Designing a minibinder against a bacterial SRPBCC domain protein

The target is a bacterial protein containing an SRPBCC domain.

Target sequence: MTKSNEQEKIEPFVISRVFDAPRELVFKAFTEPERMKEWWGPKGFKGIAGEMDLRPGGRYHYGLQAPDGSIMWGLFVYREVSAPERIVLVNSFSDAEGGLTRHPMNPKWPLRMLSIFTFEDVGSGKTKLTVSWTPIEESAEEREVFEQARPSMTQGWSGTFGQLESYLGALQKGE

Starting 72-residue binder: QKLSPEEIKERVFRQIRRIYSEFSRENGDDDPESVEKLRRKMLSYTREFLAEHSDDADEVIESLESFFFWIF

Predicted starting complex, target first:
């Protein structure tokens, strides 16, 4: 056992938002690949959905196509799927074949990020989504990168929540 | 002929990929200072390009800011 394993626990990054949509719909936005590809990713990117195997050990390999046609790939490996209230997964960047890769712009970004999504029915057709991110199996350098990135993660997740909010709003107007 | 917002986004992202490729070839990986230099170079190019080409750059800026928060 090294001295780095004896250091303090890392605090998760946690962010929440209340969405004007029923919990089942918000949960489906995360668990149906044809829905997830419409909102998951940077603004202006096109989602490419693979098969989504929603069970412990199952995988979801996806692509995010930039306006120049290049594709950024990602991989979820599920640990828990408890409909309609909770998803636990490990999030990583990947290659086109579904292999794990380092972050393309910062190779010290944690290779594996434990991601916990919780969905709370808060009444009146509204859902509180909470996202918890914690690096796992990280090096000391990866931990430091994660700590320095907390403001960026707030801003990035706020943007991603905005895209989900727009997606959910568009669906309900179509009713 | 004027460029559409889609053409502007395509050209900006293509050049961003070129900057990344050149940077990676010259500097290798694993250096936090190098990553920040790369980010600044990408943003500088983008600001200069948009200043030259667009009265309607807001959508491109939003896409790039969203992209940068996803990867930086």
């Amino acid at each position: 056992m090294t001295k780095s394993n004896e250091q303090e626990k890392i605090e998760p990054f946690v962010i929440s938002r209340v969405f004007d949509a029923p919990r089942e719909l918000v949960f489906k936005a995360f668990t149906e690949p044809e829905r997830m590809k419409e909102w998951w990713g940077p603004k202006g990117f096109k989602g490419i959905a693979g098969e989504m195997d929603l069970r412990p050990g199952g995988r979801y390999h996806y692509g995010l196509q930039a306006p120049d046609g290049s594709i950024m790939w990602g991989l979820f490996v599920y640990r828990e799927v408890s409909a309609p209230e909770r998803i636990v997964l490990v999030n990583s960047f990947s290659d086109a074949e579904g292999g794990l890769t380092r972050h393309p712009m910062n190779p010290k970004w944690p290779l594996r990020m434990l991601s916990i999504f919780t969905f709370e029915d808060v009444g009146s057709g509204k859902t509180k989504l909470t996202v918890s991110w914690t690096p796992i199996e990280e090096s000391a350098e990866e931990r430091e990168v994660f700590e320095q990135a907390r403001p960026s993660m707030t801003q990035g997740w706020s943007g991603t929540f905005g895209q989900l909010e727009s997606y959910l709003g568009a669906l309900q107007k179509g009713e | 002929q004027k460029l559409s917002p889609e053409e502007i986004k395509e050209r900006v992202f293509r050049q961003i990929r070129r900057i990344y490729s050149e940077f990676s070839r010259e500097n290798g990986d694993d250096d936090p200072e190098s990553v920040e230099k790369l980010r600044r170079k990408m943003l500088s190019y983008t600001r200069e390009f948009l200043a030259e080409h667009s009265d309607d750059a807001d959508e491109v800026i939003e896409s790039l800011e969203s992209f940068f928060f996803w990867i930086f």

The target's site includes loop residues W40 to F45, P67, D68, H103, M105, N106 and K108, strand residues L64, S70, M72 and F93, and helical residues from Q148 to Q163. All structures and binding effects here are predictions from modelled interfaces, not measurements.

Each trial mutates the reference, the best design so far. At first this is the starting binder, which has no reliably predicted pose. Residues belong to the binder unless marked as the target's.

Trial 1. W70->S, in helix 3, is predicted to be weaker than the reference. Serine replaces a large aromatic side chain, but neither design docks reliably, so contacts cannot explain the result.

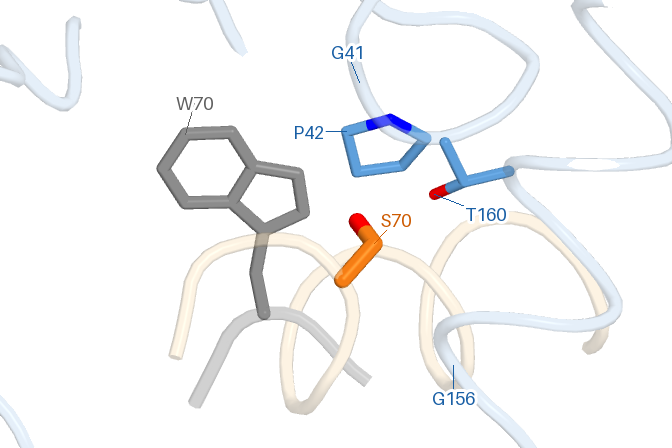
W70->S near target G41, P42, G156 and T160, with the old binder laid onto the new pose (old side chain gray, new orange, target residues blue). Here and below, any dashes link polar atoms that lie close in one sampled model; the text goes by what most predictions agree on, which may be fewer bonds.

Trial 2. Scoring E10->L with R14->S suggests poorer binding. Helix 1 loses a negative and a positive charge, and there is still no dependable pose to interpret.

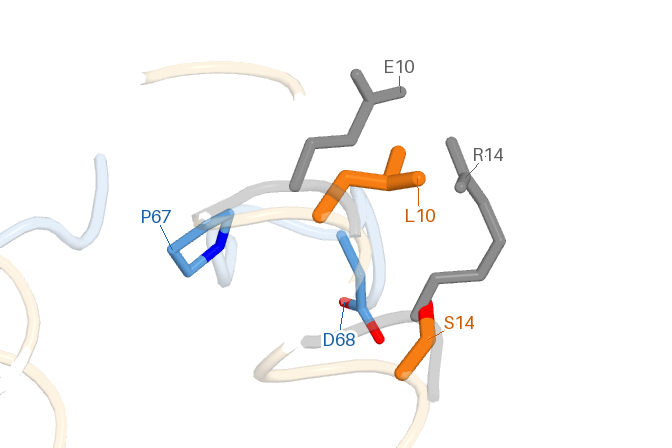
E10->L and R14->S, with target P67 and D68.

Trial 3. With F69->H and I71->Y in helix 3, predicted affinity improves, and a defined pose emerges. H69 lies against target Q155. Y71 packs against target P42, M72, F93 and M105, while its backbone hydrogen-bonds to target H103. An aromatic ring plausibly fills this largely nonpolar patch better than isoleucine, though the mutations share the credit. This becomes the reference.

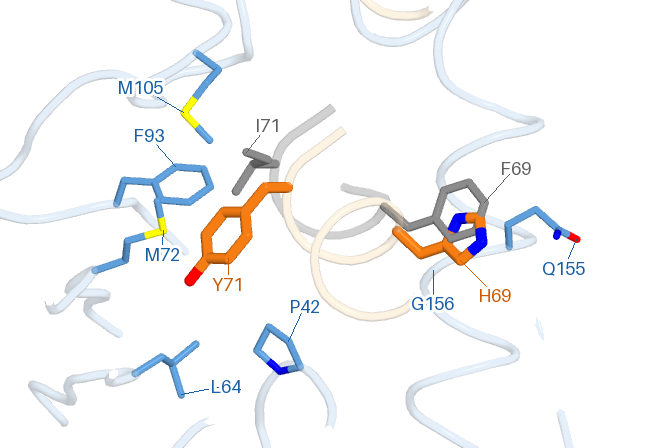
I71->Y and F69->H, with target P42, M72, F93, M105 and Q155.

Trial 4. Binding under E10->V and A57->P is predicted to improve, and both are kept. Position 10 only grazes target P67 and D68 before and after, and position 57, in helix 3, makes no lasting target contact. Removing an acid near target D68 may ease repulsion, but the contacts show no clear cause.

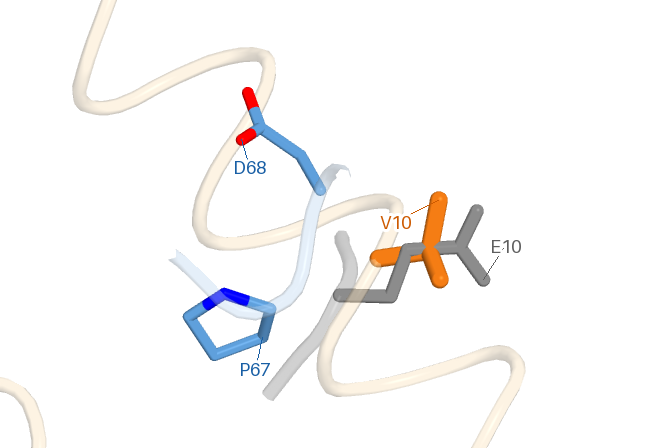
E10->V, with target P67 and D68.

Trial 5. Y20->S with W70->S is predicted to be far weaker than the reference, and the pose becomes uncertain. In the reference, Y20 of helix 1 rests on target M72 and M105, and W70 on target W40, G41, P42, L64 and T160. Serines probably cannot cover these surfaces.

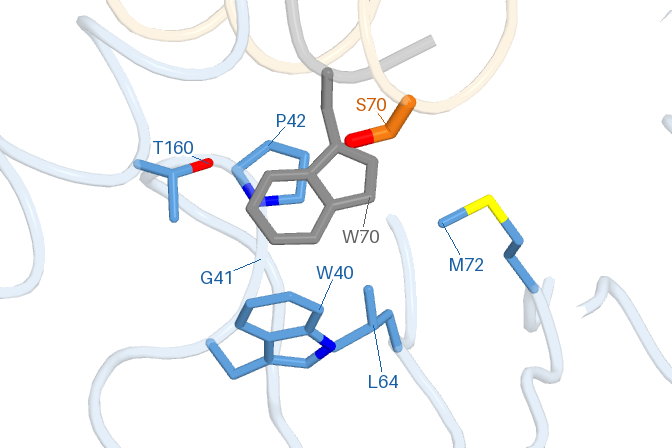
W70->S, with target W40, G41, P42, L64 and T160.

Trial 6. Scoring E62->K with S63->H, in helix 3, suggests much poorer binding, with no reliable pose. E62 forms a salt bridge with target K43 in the reference, and S63 hydrogen-bonds to that lysine's backbone. The reversed charge may repel it, and histidine may fit poorly where serine sits.

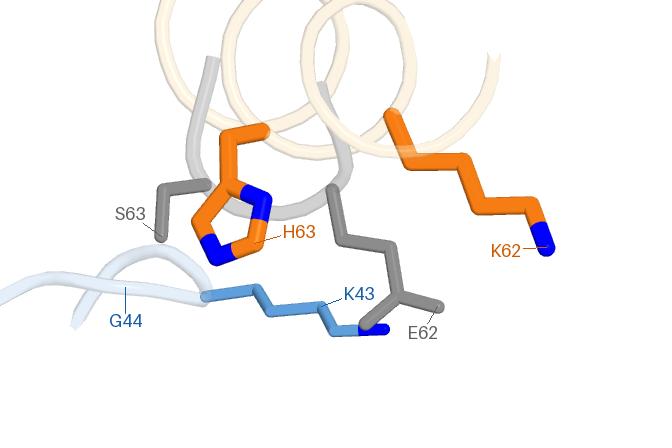
S63->H and E62->K, with target K43 and G44.

Trial 7. For F67->Y, in helix 3, predicted affinity falls below the reference. Either ring packs against target F45 and M72. However, Y20 loses target M72 and Y71 loses target M105, although Y20 gains a hydrogen bond to the backbone of target P104. The added hydroxyl may unsettle neighbouring packing in this design.

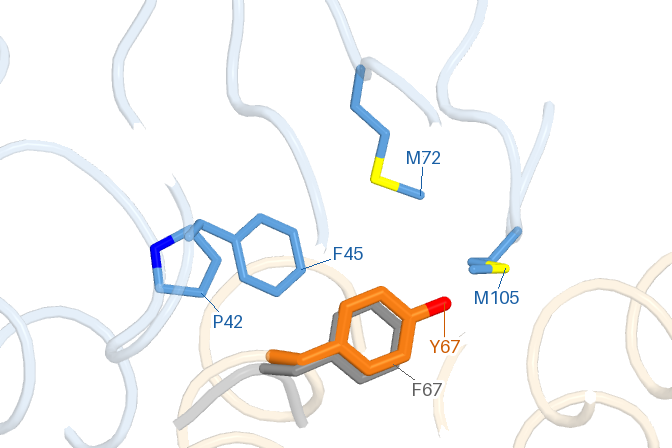
F67->Y, with target P42, F45, M72 and M105.

Trial 8. Binding under F13->L and S63->E is predicted to be severely impaired, and docking becomes unreliable. The pair removes a helix 1 ring that lies on target F45, P67 and D68, along with the serine that bonds to the backbone of target K43. Either loss could matter.

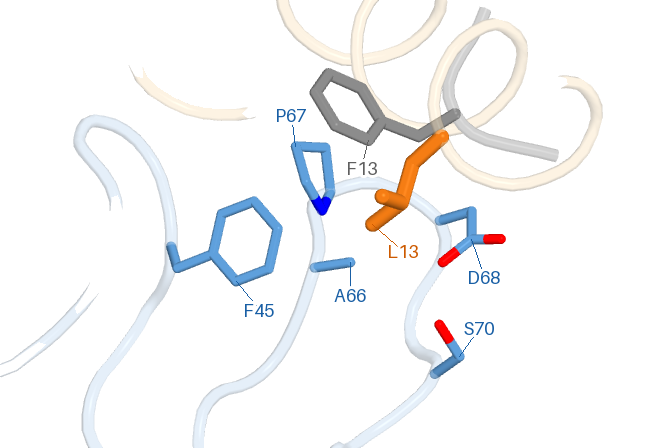
F13->L, with the variant laid onto the earlier pose near target F45, P67 and D68.

Trial 9. S24->W with W70->I is predicted to be far weaker than the reference, leaving no trustworthy pose. S24, in helix 1, only brushes target P104 and M105, and tryptophan may crowd that loop. Isoleucine, though hydrophobic, probably cannot reproduce the broad packing of W70.

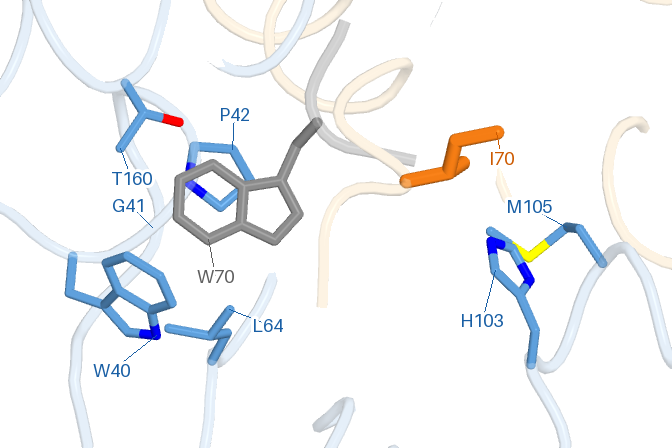
W70->I, with the variant laid onto the earlier pose near target W40, G41, P42, L64 and T160.

Trial 10. Scoring Y20->T with D30->Y suggests better binding, and both are carried forward. In a binder loop, D30 merely skims target N106, V145 and Q148, whereas Y30 packs against target M105 and N106 and hydrogen-bonds to the former's backbone. T20 keeps target M105 but releases target M72, as does F67, and Y71 gains packing on target H103. A fuller hold on this target loop plausibly outweighs the losses.

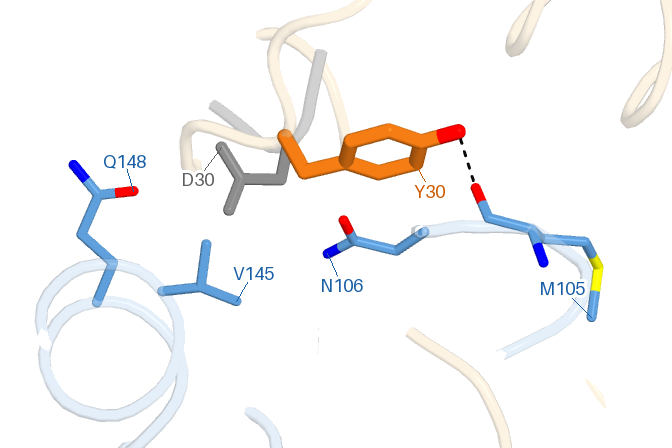
D30->Y, with target M105, N106, V145 and Q148.

Trial 11. With S63->I and F67->Y, predicted affinity is about level with the reference, which stays. I63 trades serine's hydrogen bond for packing on target K43 and G44. Y67 keeps target F45 but moves from target M105 to M72. S24 and F72 lose hydrogen bonds, and Y71 loses packing on target H103. The new packing may offset these losses, so the S63 bond appears replaceable.

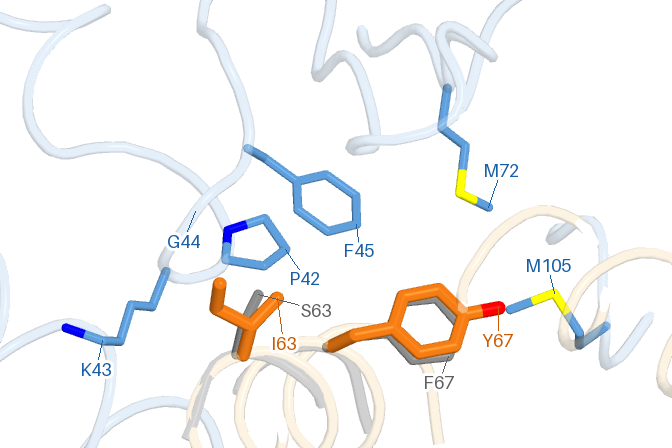
F67->Y and S63->I, with target K43, G44, F45, M72 and M105.

Trial 12. Binding under F13->Y and R14->H is predicted to be roughly preserved, and neither is adopted. Y13 covers target F45, P67 and D68 just as phenylalanine does, consistent with the ring being what counts. Position 14 remains on the fringe of target D68, against which V10 now packs.

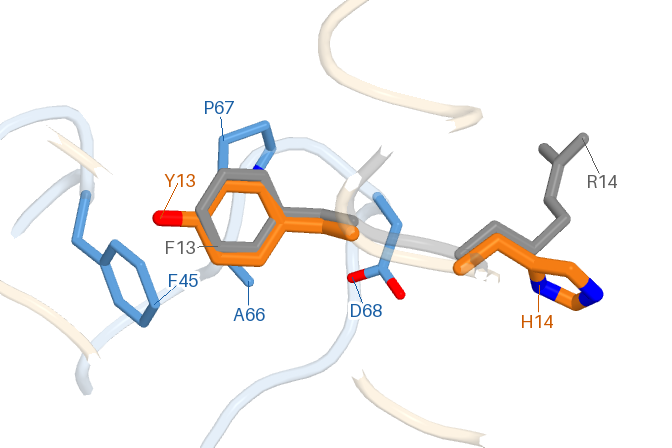
F13->Y and R14->H, with target F45, P67 and D68.

Trial 13. F13->I with E62->R is predicted to be far weaker than the reference, with no dependable pose. The ring on target F45, P67 and D68 is gone, and a positive charge replaces the salt-bridge partner of target K43. Both are plausible causes.

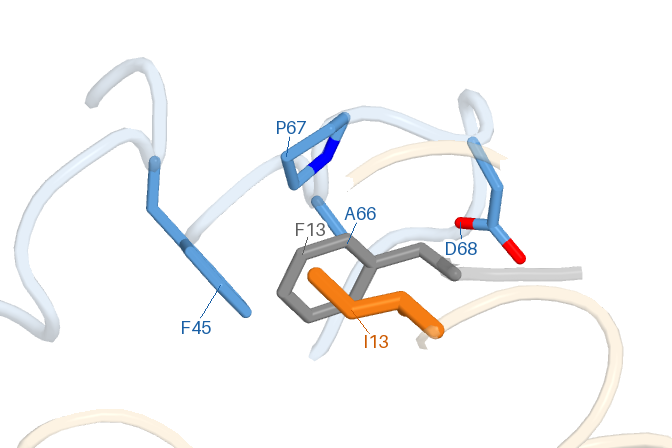
F13->I, with target F45, P67 and D68.

Trial 14. Scoring F13->V with F72->I suggests much poorer binding, and the pose is again uncertain. Besides the F13 ring, the pair removes the C-terminal F72, which packs on target M105 and hydrogen-bonds through its backbone to target S152. Every aliphatic replacement of F13 so far fares badly, though always alongside another mutation.

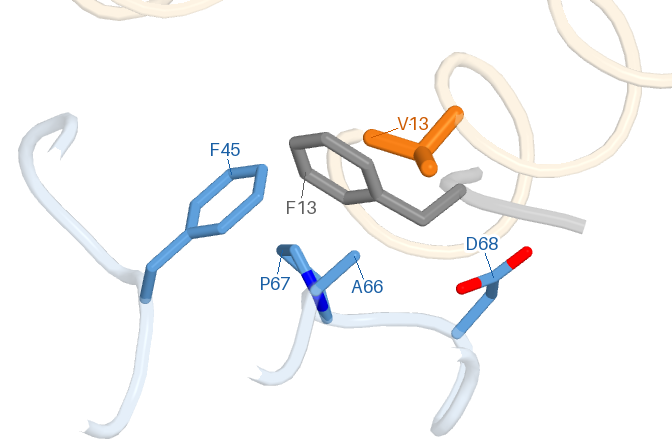
F13->V, with target F45, P67 and D68.

Trial 15. For F72->Q alone, predicted affinity is diminished. Q72 leaves target M105 and S152 for target W40 and W133, and the pose shifts. Y30 gains target P107, F68 gains target M105, and H69 hydrogen-bonds to target S152. However, T20 loses its packing on target M105, and S24 and Y30 lose their bonds to its backbone. F72 probably helps hold the binder against that loop.

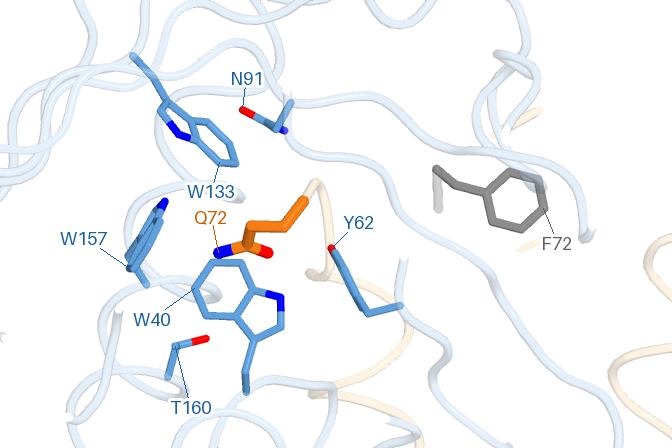
F72->Q, with the old binder laid onto the new pose near target W40 and W133.

Trial 16. Binding under F68->L and F72->Q is predicted to be about preserved, so the reference stands. In a shifted pose, Q72 packs on target W40 and hydrogen-bonds to target N91. S24 and Y30 lose their hold on target M105, but L68, L38 and M42 now pack against it, and F67 regains target M72. In the reference, F68 of helix 3 has no persistent target contact. Comparison with trial 15 suggests that leucine compensates for the glutamine.

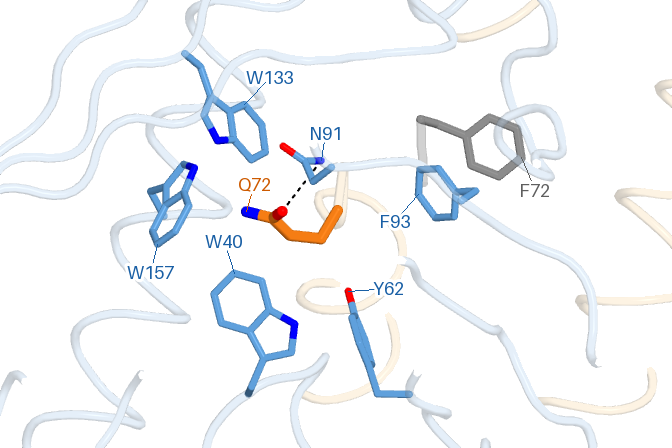
F72->Q, with the old binder laid onto the new pose near target W40 and N91.

Trial 17. R14->K is predicted to be roughly equivalent to the reference and is not kept. Lysine packs against target D68, which arginine only grazes. The charge is unchanged, and this peripheral contact seems to add little.

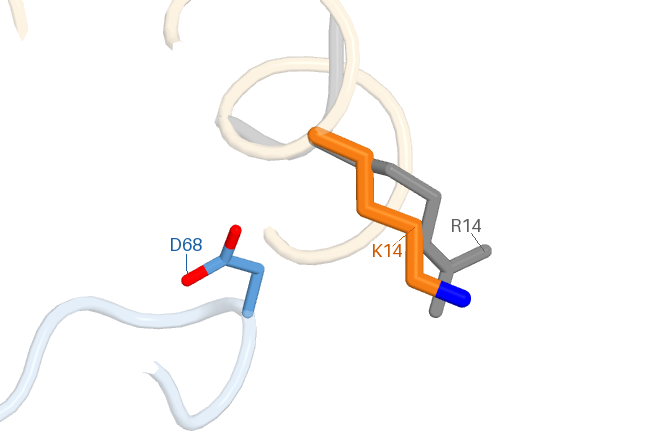
R14->K, with target D68.

Trial 18. Scoring I8->A, in helix 1, suggests better binding, and it is kept. Neither side chain contacts the target consistently, but S66 gains a hydrogen bond to target Q163. The effect is presumably indirect, perhaps a small adjustment between the binder's helices.

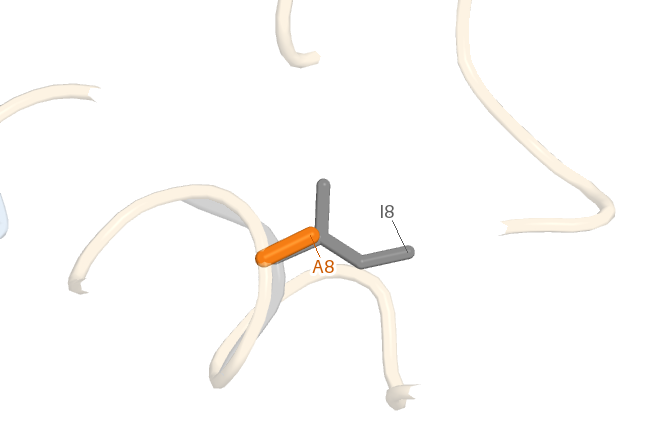
I8->A, with no target residue close enough to draw.

The best design overall comes from trial 18 and carries I8->A, E10->V, Y20->T, D30->Y, A57->P, F69->H and I71->Y. It has a confidently modelled interface and is predicted to bind far better than the start.

Final sequence: QKLSPEEAKVRVFRQIRRITSEFSRENGDYDPESVEKLRRKMLSYTREFLAEHSDDPDEVIESLESFFHWYF

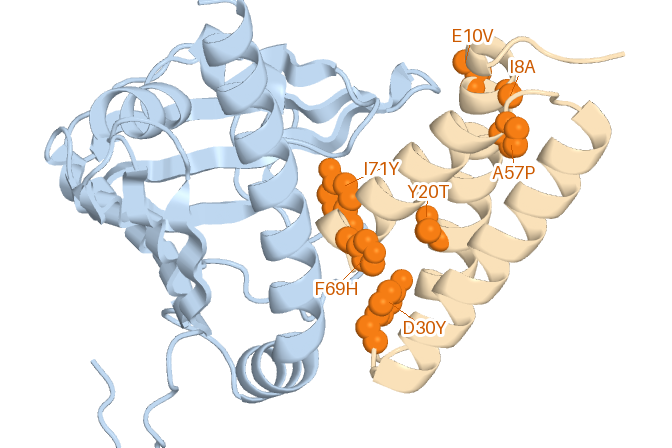
The final complex, with the target pale blue, the binder pale orange and side chains that differ from the start as orange spheres.

The predictions favor an aromatic core in helix 3: W70 against target W40, G41, P42, L64 and T160, Y71 against target M72, F93, H103 and M105, and F67 against target F45 and M105. In helix 1, they favor phenylalanine or tyrosine at position 13, over target F45, P67 and D68. Target M105 is a hub, with T20, Y30 and F72 also packing against it, and S24 and Y30 bonding to its backbone.

Polar contacts surround this core in the final model. R17 pairs with target D68 and D29 with target K108, though neither is tested by mutation. S63 and S66 bond to the backbone of target K43, S66 also reaches target Q163, and H69 rests on target Q155. Position 14 accepts some variation.

The predictions disfavor glutamine at 72 on its own and give no reason to prefer tyrosine at 67. On evidence mostly from paired mutations, they also advise against smaller, nonaromatic residues at 13 or 70, a bulky residue at 24, and a positive charge at 62 near target K43.